Substitutions at the interface of a nanobody and a cupin domain

The starting design is a 121-residue nanobody (VHH) modelled against an (S)-ureidoglycine aminohydrolase cupin domain-containing protein from Burkholderiales. Nothing here is measured: every structure and every effect is a prediction.

Target: MVRRPLPFHTAATAAEPGGPAPERRLRGDPRFETLNHYTDPSGQFFSGVWSGGIGAWRVVYADHEEEFCQLLEGEVQLTDADGAQTRLKAGDAFVVPGGYQGVWENLTPVKKLYAIMILKETP

Starting binder: QVQLQESGGGLVQPGGSLRLSCAASGFTFSTSFMYWVRQAPEKGLEWVSTINGNTGDTYYKESVKGRFTVSRDNAKNTLYLQMNSLKPEDAAQYYCATELLEYENRFRRYRGQGTQVTVSS

The predicted pose of the binder on its target:
């Protein structure tokens, strides 16, 4: 019954390997590793650490997804659907909002903290 | 391919019991977060219970706590919901669900077709 904070350094999280879907990969063969330290009981909030190698891939965020990121290491460039570009480096925090479509490029190996909200779906 | 198949629904009287099952395939069951959600007519989906595959921790909506028990059998890739002391307000279509980490580091929810629980008054 008592709910407690979860310091990430105390979590015994198994790493989950990954990568971009083949049809969305644009450059390189980046490998991902995700340490999802926390999922809330309702399955709507996720938080952890993600790592990814150099490369570029298309991203598509559903309308009901929101992601907070803070880069811990490396540099990222996001290219929006209209071609506008945002460059982010270690220490920077940003949000990728629901419905975002663009290209995510890791210019270096990247490590980020994340928090993802998947808002309640309506059937 | 991820598949979730619920069973065990039916008609019971108030105060009765049912055990729901959810057969799972196409993913690593033993480490997954698994959920029970339900939907009554003309209402939205309502979270009921969760089991954390990694820690075994269980969580319950307050209105079912003490009456419902979520459990799993990793050898059979099956999630269960034991429902005791059923009330008319528990009548709903019950679904099992999970979230899996997919491409581009996105979480996707999978949900079965559901099984109907009816509580006659």

Numbering is sequential along each chain and follows no antibody scheme. The binder's CDR3 loop lies across the target's strands, with Leu101, Asn105 and Phe107 resting on them, while Glu104 and Arg106 form salt bridges. In a second patch, binder Tyr35, Trp47, Thr50 and Tyr59 gather around the target's Pro41–Gly43 loop. Each variant is made from, and compared with, the best design so far, called the reference. All substitutions are in the binder.

1. Leu101→Tyr + Glu104→Asn. In CDR3, Leu101 rests against target Glu16 and Thr34, while Glu104 touches target Pro20 and Trp57 and pairs with Arg24. This variant probably binds far less strongly than the reference. It has no reliable modelled position. Crowding at 101 and loss of the salt bridge are both plausible causes.

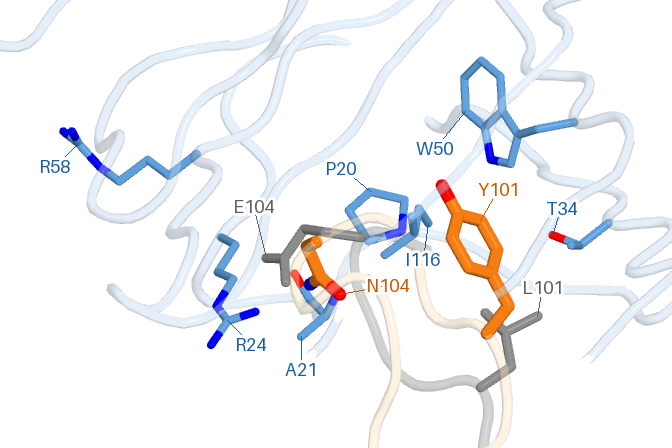
Leu101→Tyr + Glu104→Asn near target Pro20, Arg24 and Thr34, with old side chains gray, new ones orange and target residues blue. Only one of the repeated predictions is pictured each time, with dashes for its possible hydrogen bonds; the text counts only contacts that most of the models share.

2. Leu101→Glu. Here only the leucine against target Glu16 and Thr34 changes. With this substitution, the reference is expected to remain by far the better binder. The new contacts are uncertain, but a carboxylate would give up nonpolar packing and could repel target Glu16.

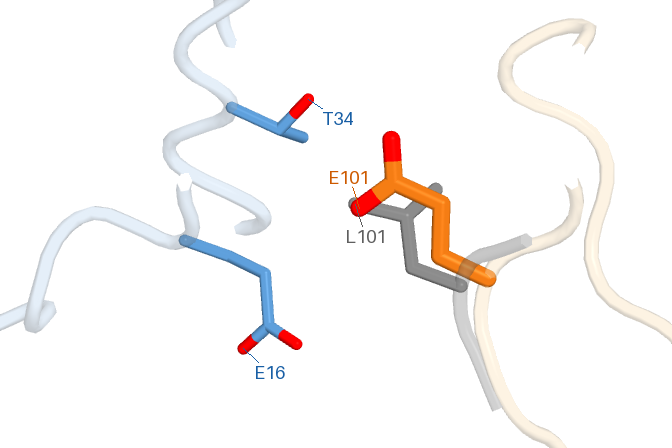
Leu101→Glu, overlaid on the reference pose beside target Glu16 and Thr34.

3. Thr50→Ile + Arg109→Ile. Thr50 in CDR2 touches target Pro41 and hydrogen-bonds to its backbone; Arg109 in CDR3 bonds to the backbone of target Gly43. For the complex, this pair is predicted to be strongly affinity-reducing. No dependable pose emerges. Isoleucine's side chain can make neither hydrogen bond, though which loss matters more is unresolved.

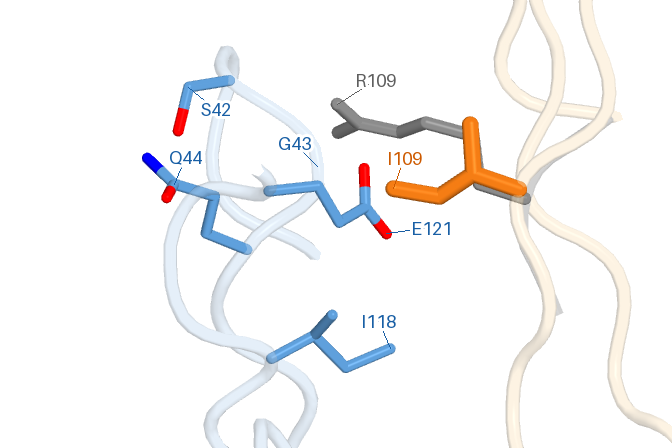
Arg109→Ile, overlaid on the reference pose near target Ser42, Gly43 and Glu121.

4. Phe33→Leu + Arg109→Tyr. Phe33 in CDR1 lies against target Thr39, and Arg109 bonds to target Gly43. With both substitutions introduced, computed affinity falls. The binder cannot be placed with confidence. Tyrosine may fail to reproduce arginine's backbone contact, but its effect cannot be separated from that of Leu33.

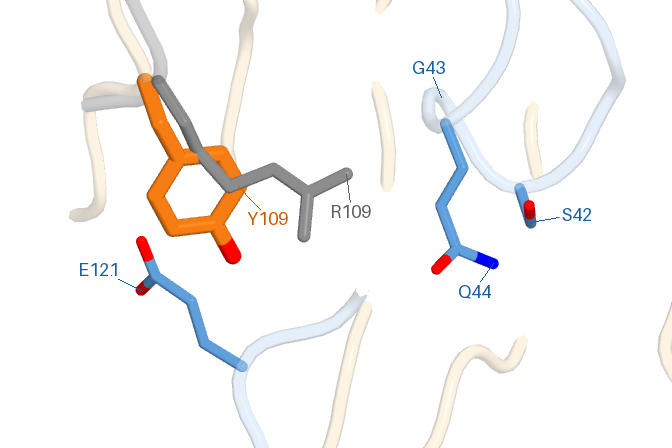
Arg109→Tyr near target Ser42, Gly43, Gln44 and Glu121.

5. Phe107→Asn. This CDR3 ring sits on target Asn36, Phe46 and Ile116. The binder carrying asparagine is predicted to underperform the reference by a wide margin. Its placement is uncertain, but the likely reason is simple: a small polar amide covers a largely hydrophobic patch poorly.

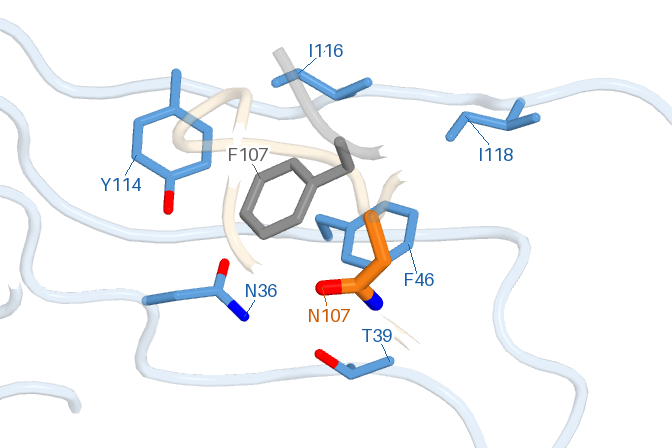
Phe107→Asn, overlaid on the reference pose among target Asn36, Phe46, Tyr114 and Ile116.

6. Arg106→Asn + Arg109→Tyr. Arg106 hydrogen-bonds to target Tyr61, touches Glu65 and pairs with Glu67, despite the like charge of target Lys112 nearby. Arg109 bonds to target Gly43. In this variant, the modelled hold on the target is much weaker, and no trustworthy pose results. The drop exceeds that of variant 4, which shares Tyr109, suggesting without proving that arginine at 106 matters beside these acidic residues.

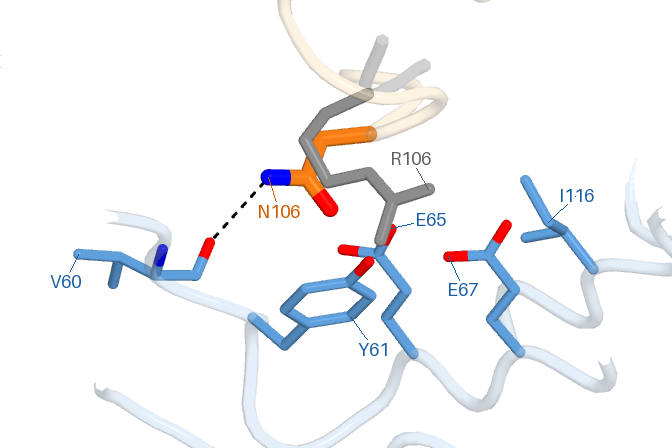
Arg106→Asn near target Tyr61, Glu65 and Glu67.

7. Leu101→Tyr + Phe107→Ile. Leu101 contacts target Glu16 and Thr34, and Phe107 covers target Asn36, Phe46 and Ile116. This variant probably binds much less strongly. Its contacts cannot be assigned. Both new side chains offer nonpolar surface, so size and shape may matter at one or both sites.

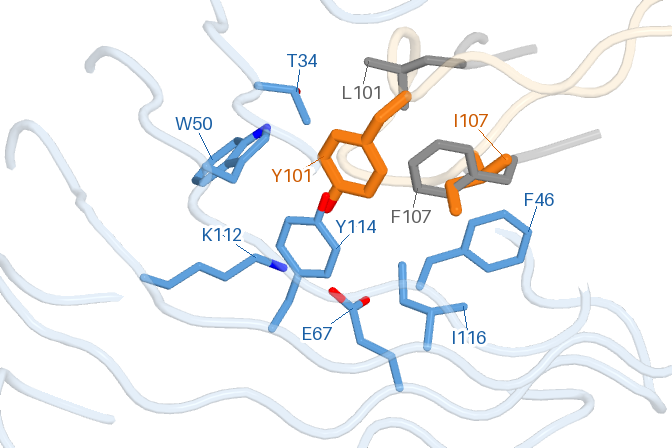
Leu101→Tyr + Phe107→Ile with target Thr34, Phe46, Trp50 and Ile116.

8. Tyr59→Gln. This CDR2 tyrosine leans on target Pro41. If glutamine takes its place, the reference is expected to be the better binder. The variant's pose is unsettled. Aromatic rings pack well against proline, and a flexible amide is probably a poorer partner.

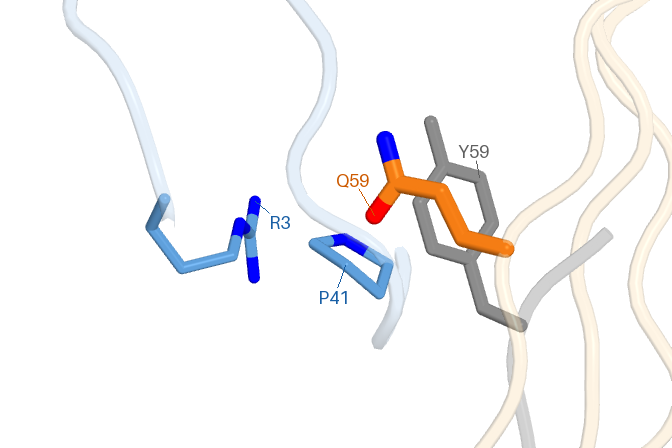
Tyr59→Gln beside target Arg3 and Pro41.

9. Glu99→Asn. Glu99 in CDR3 lies against target Gly43 and Phe46. For the complex, this is a predicted affinity-enhancing change. Asn99 keeps the Phe46 contact and hydrogen-bonds to the Gly43 backbone, while binder Asn105 gains contact with target Phe32. A neutral amide that can donate a hydrogen bond probably suits this spot better than a negative charge. The variant replaces the starting design as the reference.

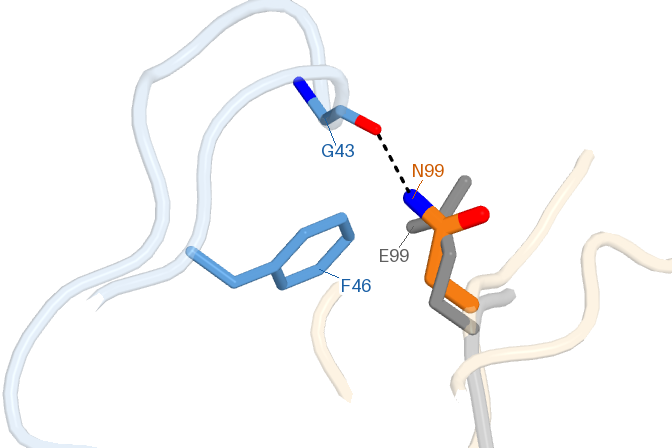
Glu99→Asn beside target Gly43 and Phe46.

10. Phe33→Asn + Asn52→Phe. In the reference, Phe33 touches target Thr39, Asp40 and Pro41, whereas Asn52 in CDR2 has no consistent partner. With the pair introduced, predicted affinity rises. Asn33 only grazes Thr39, and Phe52 settles against Pro41. An aromatic ring may be better placed at 52 than at 33, although neither substitution is tested alone. Both are carried forward.

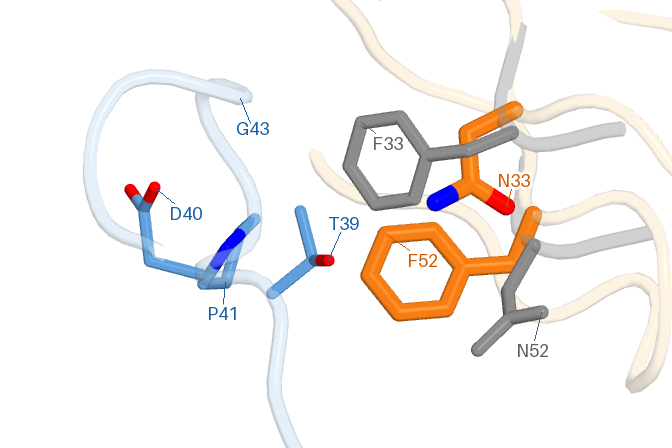
Phe33→Asn + Asn52→Phe around target Thr39, Asp40 and Pro41.

11. Asn105→Leu + Arg106→His. Asn105 touches target Phe32 and Trp50 and hydrogen-bonds to Thr34. Arg106 now bonds to the backbone of target Val60, touches Tyr61 and pairs with Glu65. The binder carrying both substitutions falls far short of the reference in predicted binding. No reliable pose is available, but leucine lacks a hydrogen-bonding side chain and histidine is shorter than arginine and mostly neutral. Either could be costly.

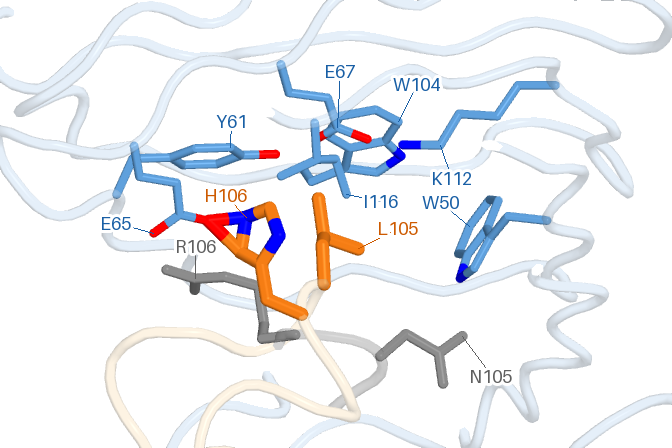
Asn105→Leu + Arg106→His near target Trp50, Tyr61, Glu65 and Glu67.

12. Asn33→Trp + Tyr103→Asn. Asn33 brushes target Thr39. Tyr103 in CDR3 lies along target Gly18 and Gly19, with a backbone-to-backbone hydrogen bond to the latter. In this variant, the computed hold on the target is far weaker. The geometry is uncertain: tryptophan might crowd the interface, or asparagine might alter the shape of CDR3.

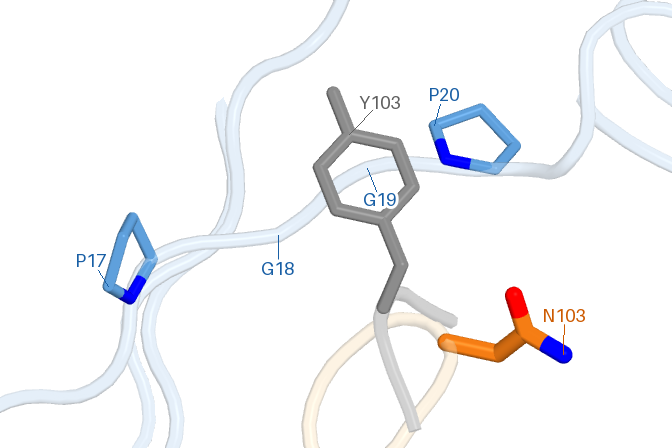
Tyr103→Asn, overlaid on the reference pose along target Pro17 to Pro20.

13. Glu102→Asp + Tyr103→Arg. Glu102 in CDR3 makes no lasting target contact, while Tyr103 lies along target Gly18 and Gly19. This variant probably binds far more strongly, and it becomes the reference. Asp102 still has no steady partner, and Arg103 keeps only the backbone bond to Gly19. In the binder's framework, Val37 now touches target Glu121, and Leu45 and Trp47 form backbone bonds with target Thr122, in the C-terminal tail. The local contacts do not explain so large a gain, and neither substitution can take the credit alone.

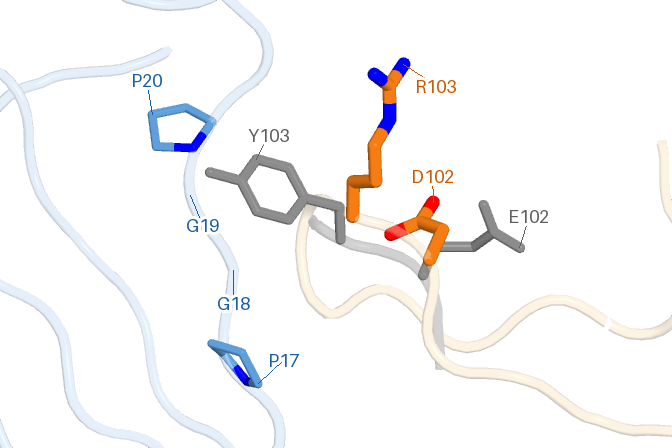
Glu102→Asp + Tyr103→Arg with target Pro17 to Pro20.

14. Tyr35→Asn + Phe107→Met. Tyr35 in CDR1 rests on target Ser42 and Gly43; Phe107 now contacts target Asn36, Phe46, Tyr114 and Ile116. For the complex, the pair is predicted to reduce affinity sharply. The binder finds no convincing position. Flexible methionine may replace the flat ring poorly, though Asn35 could also contribute.

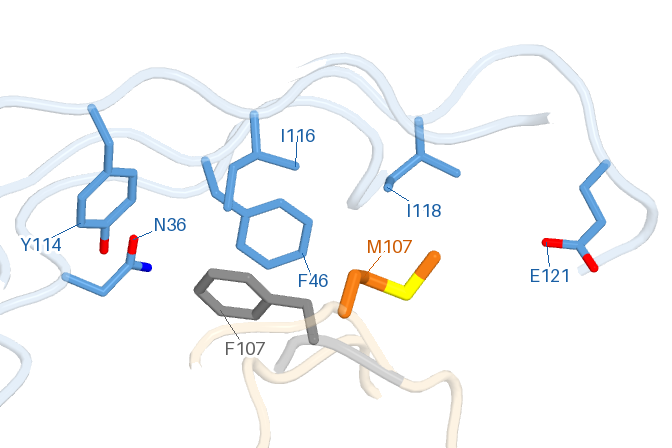
Phe107→Met among target Asn36, Phe46, Tyr114 and Ile116.

15. Tyr35→Gly. This removes the side chain lying on target Ser42 and Gly43. With glycine introduced, predicted affinity holds roughly steady, and the reference is kept. Gly35 has no stable target contact, but binder Phe52, Asn105 and Phe107 gain packing against target Thr39, Thr34 and Ile118, respectively, which may compensate. The tail contacts gained in variant 13 disappear, so they too seem dispensable.

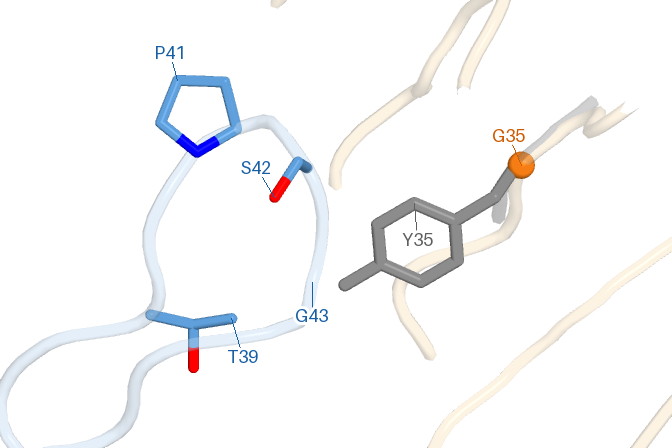
Tyr35→Gly near target Thr39, Pro41, Ser42 and Gly43.

16. Asn105→Ser + Phe107→Leu. Asn105 hydrogen-bonds to target Thr34 and the Glu16 backbone and touches Phe32. Phe107 covers target Asn36, Phe46, Tyr114 and Ile116. The binder carrying this pair is expected to underperform the reference badly. Ser105 bonds to target Trp50 instead, and Leu107 reaches only target Phe46 and Ile118. The smaller side chains probably cannot span the original sites, though their separate effects are unknown.

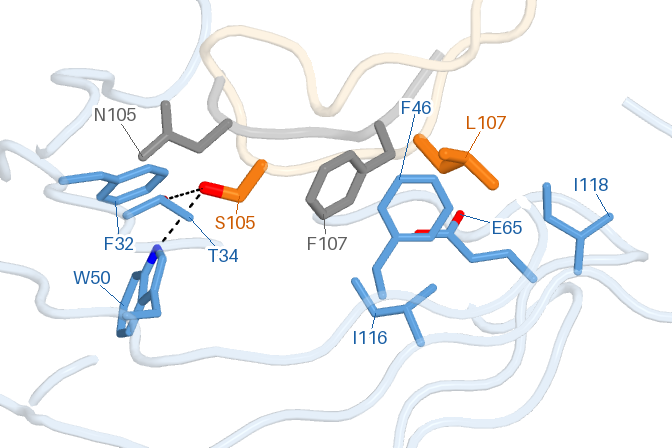
Asn105→Ser + Phe107→Leu with target Phe32, Thr34, Phe46, Trp50 and Ile118.

17. Thr50→Tyr + Phe107→Leu. Thr50 bonds to the backbone of target Pro41, and Phe107 occupies the patch around target Phe46. In this variant, the modelled hold on the target is much weaker. The binder shifts: Tyr50 touches target Pro41 and Ser42 without the hydrogen bond, and binder Tyr35 leaves that loop. Leu107 contacts target Phe46, Glu65, Ile116 and Ile118 and bonds through its backbone to Glu65, but misses Asn36 and Tyr114. The new contacts apparently do not repay those lost, and either substitution could be responsible.

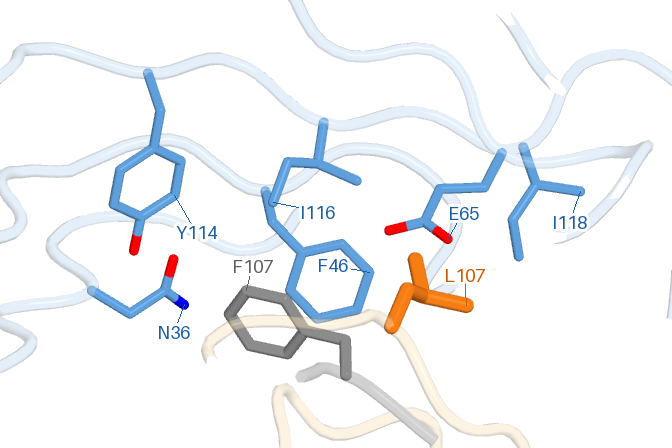
Phe107→Leu among target Asn36, Phe46, Glu65, Tyr114, Ile116 and Ile118.

The best design of the series is variant 13, which carries Phe33→Asn + Asn52→Phe + Glu99→Asn + Glu102→Asp + Tyr103→Arg. It is predicted to bind far better than the starting design, and its interface is modelled with confidence.

Final binder: QVQLQESGGGLVQPGGSLRLSCAASGFTFSTSNMYWVRQAPEKGLEWVSTIFGNTGDTYYKESVKGRFTVSRDNAKNTLYLQMNSLKPEDAAQYYCATNLLDRENRFRRYRGQGTQVTVSS

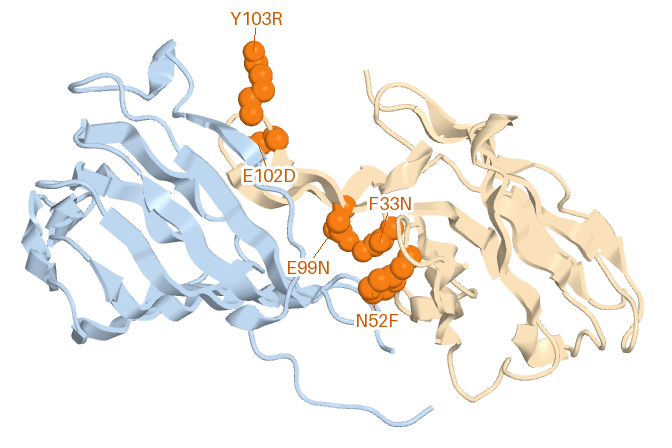
The final complex, with the target pale blue, the binder pale orange and side chains that differ from the start as orange spheres.

Against this target, the predictions favor a CDR3 that fits the strands closely. Single substitutions support phenylalanine at binder position 107, over target Phe46 and Ile116, leucine rather than an acid at 101, and neutral asparagine rather than glutamate at 99. Evidence from pairs is less direct, but favors keeping the binder's hydrogen-bonding Asn105, acidic Glu104 opposite target Arg24, and basic Arg106 near target Glu65. Binder Asp102 and Arg103 are favored together, for reasons the contacts leave open.

Around target Pro41, the predictions favor aromatic binder residues, Tyr59 and Phe52 (the latter together with Asn33), and, less certainly, a small hydrogen-bonding Thr50. Binder Tyr35 can give way to glycine at little predicted cost. The changes to avoid are those that remove the ring at 107 or 59, place a negative charge at 99 or 101, or give up the polar pairings of 104 to 106.